# Mutating an antibody Fv against a galectin

The target is a galectin from Cyprinodon variegatus, possibly one domain of it: GGTRRLNLVCLKHFLSNVPFPPRFYVNLRHLHGIALHYNPRLCENTVVRNSLLDGQWGTEERGGAMPFQKGQPFTLTIICKECSFRILVNEMFAHCFTHRFFPLHNINILEIDGDIQLTSVSF

The starting Fv, numbered sequentially along each chain: VH: QVQLVQSGAEVKKPGSSVKVSCKASGGSFSDMYISWVRQAPGQGLEWMGGILVIIDTANYAQKFQGRVTITADESTSTAYMELSSLRSEDTAVYYCARAGPSFLIGKVFAIWGQGTMVTVSS VL: DIQMTQSPSTLSASVGDRVTITCRASQSIFNYLAWYQQKPGKAPKLLIYKASTLQSGVPSRFSGSGSGTEFTLTISSLQPDDFATYYCQQNFIKPLTFGGGTKVEIK

Backbone model:
């Protein structure tokens, strides 16, 4: 039980010079699936959030802000609260994602890929 | 609408401390980044520090490190700035301001408190 | 710390004039720059963020430009309500820092 915090800091976000639609994702996952897939898509001007549980993608969540800019550095913080993930960009609230996976302590793998340059990651 | 209401003006003697409050309404306080900015009479704006409420983490400008403490009380939706070892140069209007929302990109202050005049005199 | 140098410190102008205020950062801040207007006895008011994006409710005669280290605020046709002090502010890296201000006065 209890509240866990997961902070991700990425000081630089460069999507310039990529010939295809710039995007990246951050996955918070357990061994068998993805508890949170956080996927900014700049050409769609949206951040897609979803889960992959038991081999199945859930319903996409696309509402809310688009806080990422092409070629601009950013910080991204994801905080695991009791009922939801709270996502901050540049230390400002951006999105909330209600938990679909339990128990929360099994979410222990971080994957990051796409059109970004990571400068730091911290916990 | 988010509003920030600050405590009233204070007159203090050199060497003492002042604690200014900033009460937030109309939003989720836990998600806020609250900054403190001061302005001496006839002078420009000076960022003192700020706090990211959700993780209770404060950062300070080097000039104020060691003299300023910024805190937040989630139960009352109130941020505080305490400045110690006051001197006459600390006479200023002290503002709290909220960064955001996130679509503004970076710590941009669209919402400010009304300001609190702190006068330091003997 | 990123130093913000704002010029001029004081500017005298007439209603209808085109006014340009400049702001220089000591290192690249990309487009993490905001402009504020402040009148005596009042808190600053946000005019522009992301260097060039106008805040809701701000008249279109205000515009911002620049990236990296050099930025400008332009008032295309000065109005009586525009006599105020203007500040730039970088929001790229803490500590957040302001320019020294530009007081726009009636000539």
């Amino acid at each position: 039980g209890g509240t866990r915090r997961l902070n991700l800091v990425c000081l630089k976000h460069f999507l310039s010079n990529v010939p295809f639609p710039p995007r990246f994702y951050v996955n918070l996952r357990h061994l068998h699936g993805i508890a949170l897939h956080y996927n900014p898509r700049l050409c769609e001007n949206t951040v897609v959030r979803n889960s992959l549980l038991d081999g199945q993608w859930g319903t996409e969540e696309r509402g809310g802000a688009m806080p990422f800019q092409k070629g601009q550095p950013f910080t991204l913080t994801i905080i695991c609260k009791e009922c939801s993930f709270r996502i901050l960009v540049n230390e400002m609230f951006a999105h909330c994602f209600t938990h679909r996976f339990f128990p929360l302590h099994n979410i222990n793998i971080l994957e990051i890929d796409g059109d970004i340059q990571l400068t730091s990651v911290s916990f | 609408q988010v509003q920030l209401v600050q405590s009233g003006a204070e007159v203090k003697k050199p060497g003492s401390s002042v604690k200014v409050s900033c009460k937030a309404s109309g939003g989720s306080f836990s998600d806020m980044y609250i900054s403190w900015v001061r302005q001496a009479p006839g002078q420009g704006l000076e960022w003192m520090g700020g706090i990211l409420v959700i993780i209770d983490t404060a950062n300070y400008a080097q000039k104020f490190q060691g003299r300023v403490t910024i805190t937040a009380d989630e139960s009352t939706s109130t941020a505080y700035m305490e400045l110690s070892s006051l001197r006459s140069e600390d006479t200023a209007v002290y503002y709290c301001a909220r960064a955001g929302p996130s679509f503004l990109i970076g710590k941009v202050f669209a919402i400010w408190g009304q300001g609190t005049m702190v006068t330091v005199s003997s | 710390d990123i130093q913000m140098t704002q010029s001029p410190s004081t500017l005298s102008a007439s209603v209808g004039d085109r006014v340009t205020i400049t702001c220089r950062a000591s290192q690249s801040i990309f487009n993490y720059l905001a402009w504020y207007q402040q009148k005596p006895g009042k808190a600053p008011k946000l005019l522009i963020y992301k260097a060039s994006t106008l805040q809701s409710g701000v008249p279109s005669r205000f515009s911002g430009s620049g990236s990296g280290t050099e930025f400008t605020l332009t008032i295309s046709s000065l109005q009586p309500d525009d006599f105020a002090t203007y500040y730039c502010q970088q929001n790229f890296i803490k500590p957040l820092t302001f320019g020294g201000g530009t007081k726009v006065e009636i000539k």

Nothing here was tested at the bench; all structures and effects on binding are computed predictions.

## VH Asp31Leu/Leu52Tyr

VH Asp31, in CDR-H1, forms a salt bridge with target Arg86 and rests against Phe93. VH Leu52, in CDR-H2, contacts target Leu88 and Glu91. What happens when both become larger and Asp31 loses its charge?

Prediction: The mutant ranks far lower than the starting design, with no reliable placement on the target. Leucine cannot pair with arginine, and tyrosine may crowd the site, but the two effects cannot be separated.

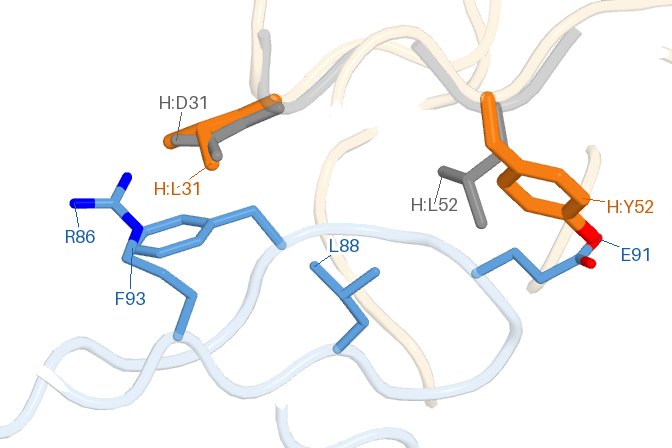
VH Asp31Leu/Leu52Tyr on the earlier pose near target Arg86, Leu88, Glu91 and Phe93, with old side chains gray, new ones orange and target residues blue. Each close-up shows one of several predicted models, with close polar atoms joined by dashes; a bond that most other predictions lack is treated as absent in the text.

## VH Phe103Ser/VL Phe30Tyr

VH Phe103, in CDR-H3, has no lasting contact, while VL Phe30, in CDR-L1, lies against target Pro73. How does removing one ring and adding a hydroxyl to the other play out?

Prediction: The pair is predicted to bind better and becomes the incumbent. VL Tyr30 keeps the proline contact, and VH Ser103 only grazes target Ala65. These contacts do not explain the gain.

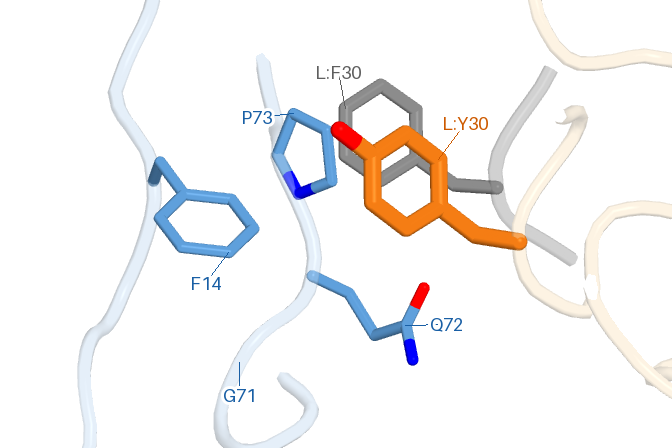
VL Phe30Tyr beside target Phe14, Gly71, Gln72 and Pro73.

## VH Asp31Ser/Leu52Asn/VL Tyr30Asn

VH Asp31 pairs with target Arg86, VH Leu52 meets target Leu88 and Glu91, and VL Tyr30 covers target Pro73. Can small, neutral polar residues do these jobs?

Prediction: Predicted binding is far weaker, and no convincing pose emerges. Losing a charge pair and nonpolar packing together probably removes too much support.

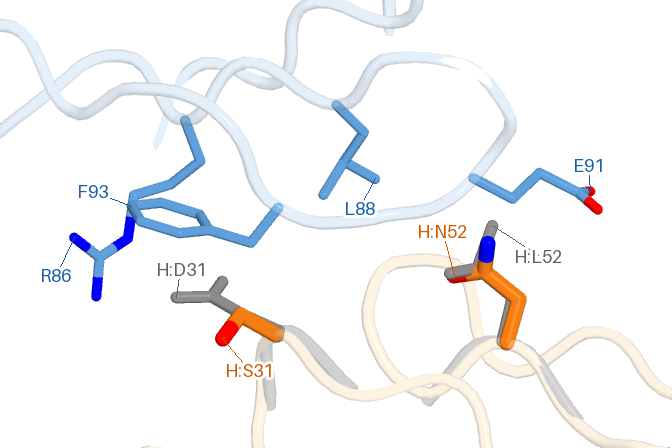
VH Asp31Ser/Leu52Asn on the earlier pose, with target Arg86, Leu88, Glu91 and Phe93.

## VH Gly106Ala/VL Lys94Tyr

VH Gly106, in CDR-H3, skims target Asn90 and Met92. VL Lys94, in CDR-L3, forms a salt bridge with target Glu91. What do an added methyl and a ring in place of the charge bring?

Prediction: The mutant ranks lower. VH Ala106 hydrogen-bonds to target Asn90, backbone to backbone, and packs against Glu91 and Met92. VL Tyr94 touches and hydrogen-bonds to that glutamate, but the salt bridge is gone, and VH Ser102 lets go of target Met92, Phe93 and Ala94. These losses may outweigh the gains.

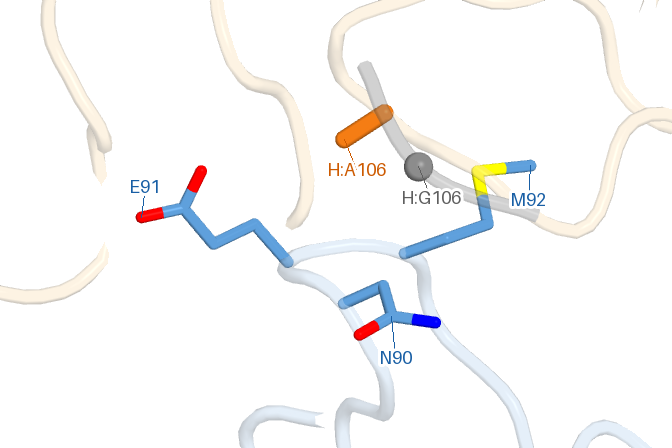
VH Gly106Ala with target Asn90, Glu91 and Met92, the old binder overlaid on the new pose.

## VH Tyr33Glu/Ile55Val/VL Asn31Ser

VH Tyr33 leans on target Glu91, VH Ile55 brushes target Ile79, and VL Asn31 hydrogen-bonds to target Gln69. How does the interface take an acid and two shorter side chains?

Prediction: The combination is computed to be highly unfavorable, leaving the binding mode unresolved. Repulsion between VH Glu33 and target Glu91 is a plausible cause, though it is not tested alone.

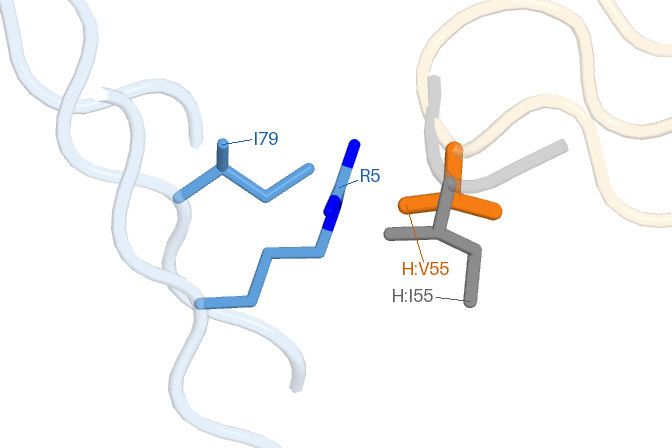
VH Ile55Val near target Arg5 and Ile79.

## VH Gly106Phe/VL Tyr30Phe/Phe92Leu

VH Gly106 sits close to target Asn90 and Met92, while VL Tyr30 and Phe92 both contact target Pro73. What follows from this more hydrophobic set?

Prediction: It is predicted to bind much worse, without a dependable pose. VL Phe30 is tolerated in the starting design, so suspicion falls on the bulk at VH 106 or the lost ring at VL 92.

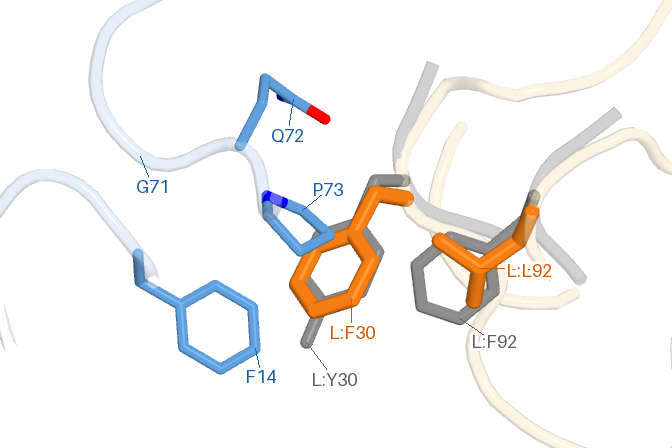
VL Tyr30Phe/Phe92Leu around target Phe14, Gly71, Gln72 and Pro73.

## VH Ile54Leu/VL Tyr30Asp

VH Ile54, in CDR-H2, nestles against target Ile79 and Arg86 on the strands. VL Tyr30 contacts target Pro73 in a loop. What do an isomer and an acid do here?

Prediction: They are predicted to destabilize the complex. The pose moves, VH Leu54 trades target Arg86 for Leu88, and VL Asp30 hydrogen-bonds to target Gln72 instead of covering Pro73. VH Ser103 takes over from Ser102 at target Met92 and Phe93. The new polar contact may be a poor substitute for a ring against proline.

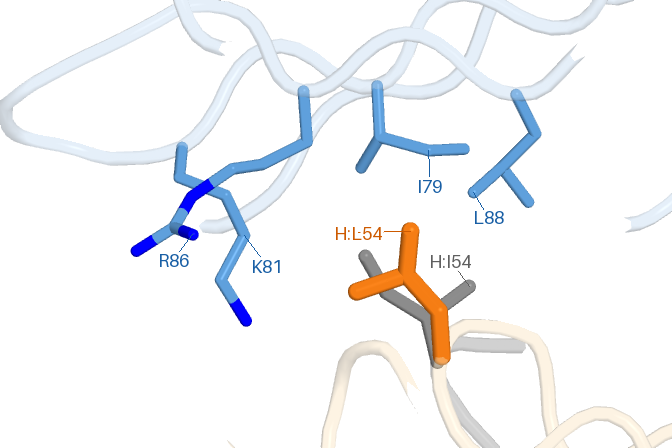
VH Ile54Leu among target Ile79, Lys81, Arg86 and Leu88.

## VH Gly106Ala/VL Tyr32Gly/Phe92Tyr

VH Gly106 lightly touches target Asn90 and Met92. VL Tyr32 and Phe92 lie against target Pro73, with Tyr32 also hydrogen-bonding to its backbone. Where does this redistribution of bulk lead?

Prediction: Predicted binding is weaker, and the pose shifts. VH Ala106 meets target Glu91 and Met92, and VL Tyr92 stays on the proline, but VL Gly32 holds nothing. VH Ile54 also leaves target Arg86. Removing a side chain that both packs and hydrogen-bonds is the likeliest cost.

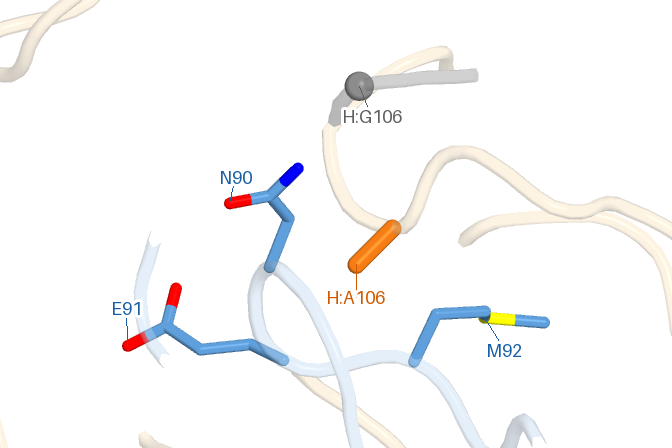
VH Gly106Ala beside target Asn90, Glu91 and Met92, with the old binder superposed on the new pose.

## VH Ile54Met/VL Asn31Gln

VH Ile54 contacts target Ile79 and Arg86, and VL Asn31 hydrogen-bonds to target Gln69. How do longer side chains of similar chemistry fare?

Prediction: The mutant ranks far lower and cannot be placed with confidence. Either site may depend on exact length and shape, which a conservative mutation need not preserve.

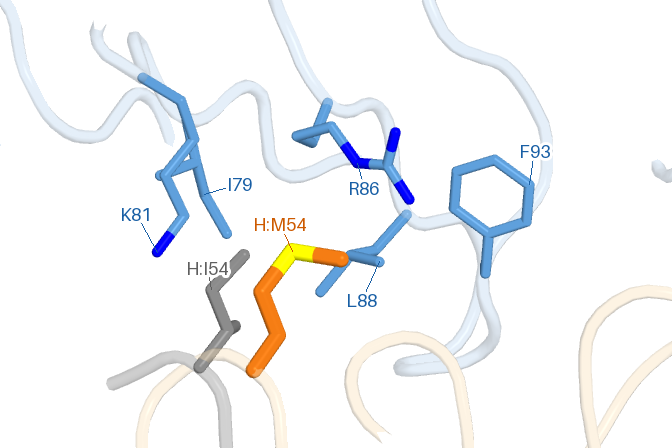
VH Ile54Met near target Ile79, Lys81, Arg86, Leu88 and Phe93.

## VH Ile55Asn/VL Phe92Leu

VH Ile55 only just reaches target Ile79, whereas VL Phe92 presses against target Pro73. What is the effect of an amide at the first site and an aliphatic group at the second?

Prediction: The pair is computed to be unfavorable. VH Asn55 contacts target Arg5 and VL Tyr30 picks up target Gln72, but VL Leu92 scarcely reaches the proline. A flat aromatic face probably suits the proline ring better.

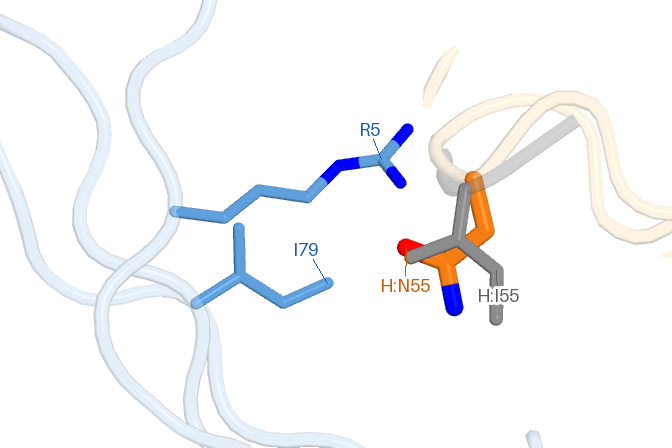
VH Ile55Asn with target Arg5 and Ile79.

## VH Tyr33Met/Leu52Gly

VH Tyr33 and Leu52 both touch target Glu91, and Leu52 also meets target Leu88. What happens with a flexible side chain at one position and none at the other?

Prediction: This mutant is predicted to bind worse. VH Met33 contacts target Met92 instead, VH Gly52 makes no stable contact, and VH Ser102 loses its hold. Thinner packing around target Leu88 and Glu91 may be responsible.

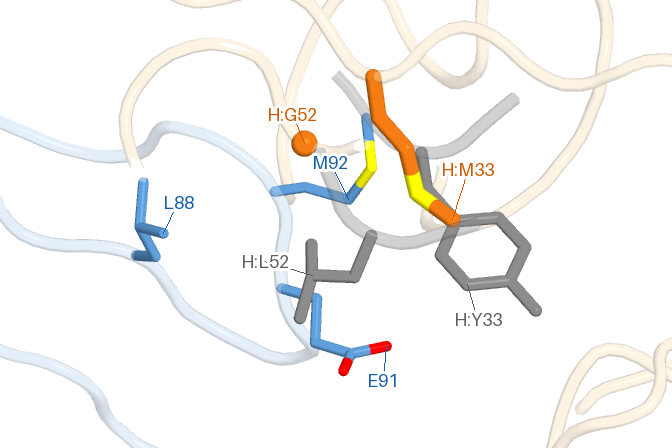
VH Tyr33Met/Leu52Gly facing target Leu88, Glu91 and Met92.

## VH Ile54Met/Ser102Leu/Gly106Glu

VH Ile54 lies on target Ile79 and Arg86. VH Ser102 touches target Met92 and Ala94 and hydrogen-bonds to the Phe93 backbone, while VH Gly106 skims target Asn90 and Met92. How are longer side chains received at all three?

Prediction: They are predicted to destabilize the complex severely, and no credible pose remains. VH Glu106 would bring negative charge near target Glu91, though Ile54Met also appears in an earlier large loss.

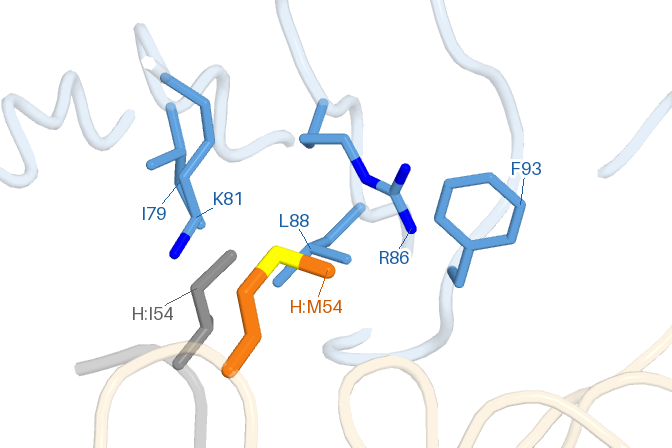
VH Ile54Met beside target Ile79, Lys81, Arg86, Leu88 and Phe93.

## VH Gly106Ser/VL Lys50Ser

VH Gly106 borders target Asn90 and Met92, and VL Lys50, in CDR-L2, grazes target Gln69. What does serine offer at these lightly engaged positions?

Prediction: The mutant ranks lower. VH Ser106 hydrogen-bonds to the backbone of target Asn90 and Glu91 and packs against Glu91 and Met92. However, VL Ser50 is disengaged, and VH Ile105 loses target Pro67 and Gln69. The new hydrogen bonds may not repay the cost of shedding water.

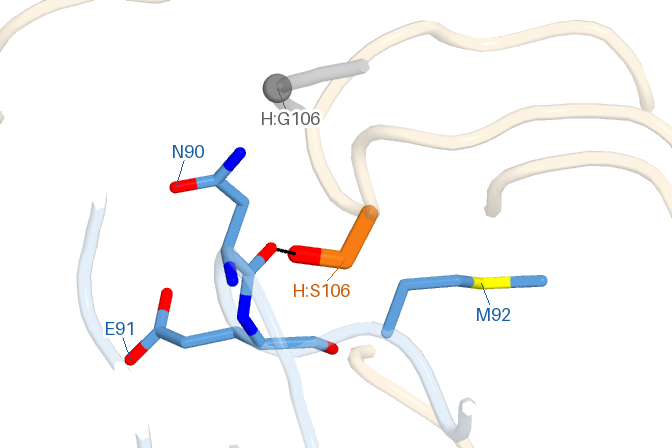
VH Gly106Ser with target Asn90, Glu91 and Met92, the old binder overlaid on the new pose.

## VH Ile105Ser/Gly106Ala

In CDR-H3, VH Ile105 contacts target Pro67 and Gln69, while Gly106 hovers by target Asn90 and Met92. What comes of shrinking one and enlarging its neighbor?

Prediction: The pair is predicted to stabilize the complex and becomes the incumbent. VH Ser105 makes only glancing contact, but Ala106 bonds backbone to backbone with target Asn90 and packs against Glu91 and Met92. VH Leu104 gains target Pro67 and a backbone hydrogen bond to Asn90, while VH Ala99 and Ser102 ease off target Met92.

The loop seems to settle differently. Gly106Ala also occurs in two lower-ranked mutants, so its value probably depends on the accompanying mutations.

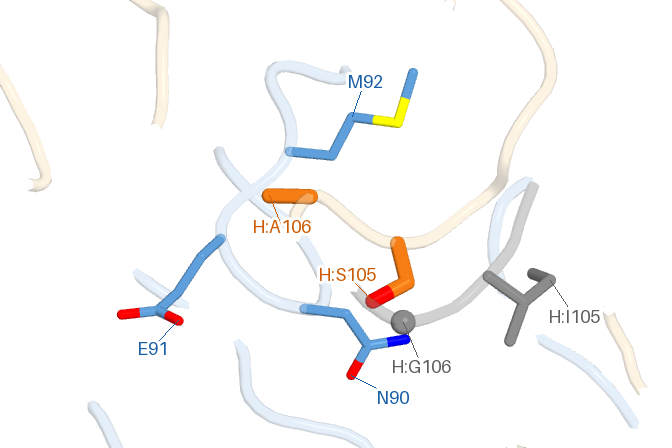
VH Ile105Ser/Gly106Ala near target Asn90, Glu91 and Met92, with the old binder superposed on the new pose.

## VH Ser28Asn/Ser102Asn/Leu104Gly

VH Ser28 brushes target Arg86, and VH Ser102 now only grazes target Met92. VH Leu104 touches target Pro67 and hydrogen-bonds through its backbone to Asn90. How do two amides and a glycine compare?

Prediction: Predicted binding is stronger, making this the incumbent. Both asparagines remain marginal, VH Gly104 keeps the backbone bond without the proline contact, and VH Leu52 packs against target Leu88. Glycine might relieve loop strain, but the contacts give no clear explanation.

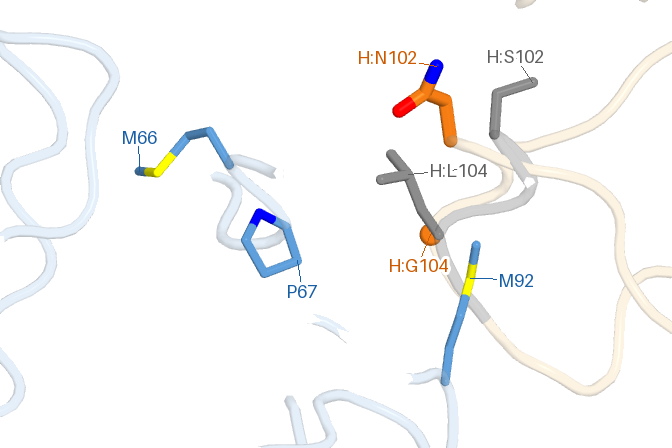
VH Ser102Asn/Leu104Gly near target Met66, Pro67 and Met92.

## VH Met32Ala/VL Lys94Tyr

VH Met32, in CDR-H1, has no steady target contact, and VL Lys94 pairs with target Glu91. What do alanine and tyrosine do in this setting?

Prediction: The mutant is predicted to bind worse. VH Ala32 remains uninvolved, VL Tyr94 touches and hydrogen-bonds to target Glu91, and VH Tyr33 slips off that glutamate. Both mutants carrying Lys94Tyr rank lower, suggesting that the charge matters, although neither isolates it.

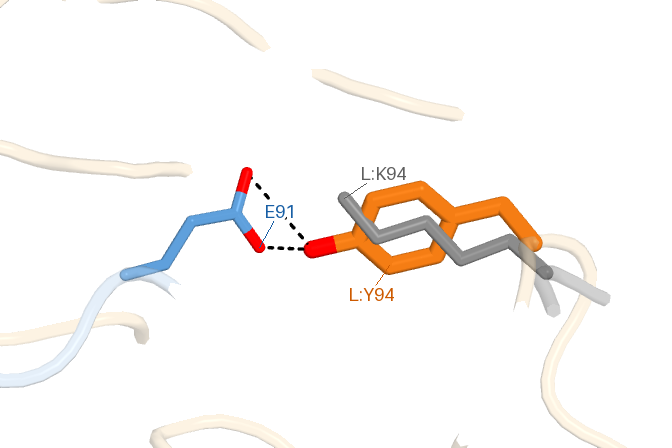
VL Lys94Tyr next to target Glu91.

## What this target wants from a binder

The best design carries VH Ser28Asn/Ser102Asn/Phe103Ser/Leu104Gly/Ile105Ser/Gly106Ala and VL Phe30Tyr. It ranks far higher than the start, with moderate confidence in its modelled interface.

Its sequence is: VH: QVQLVQSGAEVKKPGSSVKVSCKASGGNFSDMYISWVRQAPGQGLEWMGGILVIIDTANYAQKFQGRVTITADESTSTAYMELSSLRSEDTAVYYCARAGPNSGSAKVFAIWGQGTMVTVSS VL: DIQMTQSPSTLSASVGDRVTITCRASQSIYNYLAWYQQKPGKAPKLLIYKASTLQSGVPSRFSGSGSGTEFTLTISSLQPDDFATYYCQQNFIKPLTFGGGTKVEIK

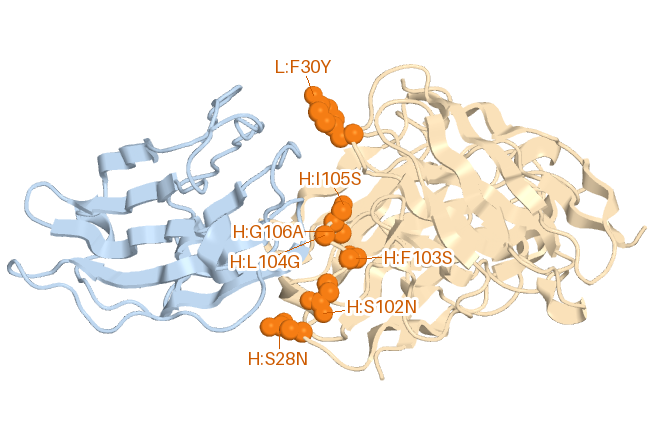
The final complex, with the target pale blue, the binder pale orange and side chains that differ from the start as orange spheres.

The predictions favor complementary charges: VH Asp31 for target Arg86, and VH Lys107 and VL Lys94 for target Glu91, with VH Tyr33 packed alongside. They favor branched aliphatic residues at VH 52, 54 and 55 over target Leu88 and Ile79. Around target Pro73 they favor aromatic rings at VL 30, 32 and 92, with VL Asn31 hydrogen-bonding to target Gln69 and Gln72.

In CDR-H3, small residues at VH 103 to 106 are favored, with the backbone of Gly104 and Ala106 meeting target Asn90. Since every mutant combines mutations, these preferences remain inferences. They argue against acids near target Glu91, bulk at VH 106, reshaping VH Ile54, and giving up the salt bridges or the rings around the proline.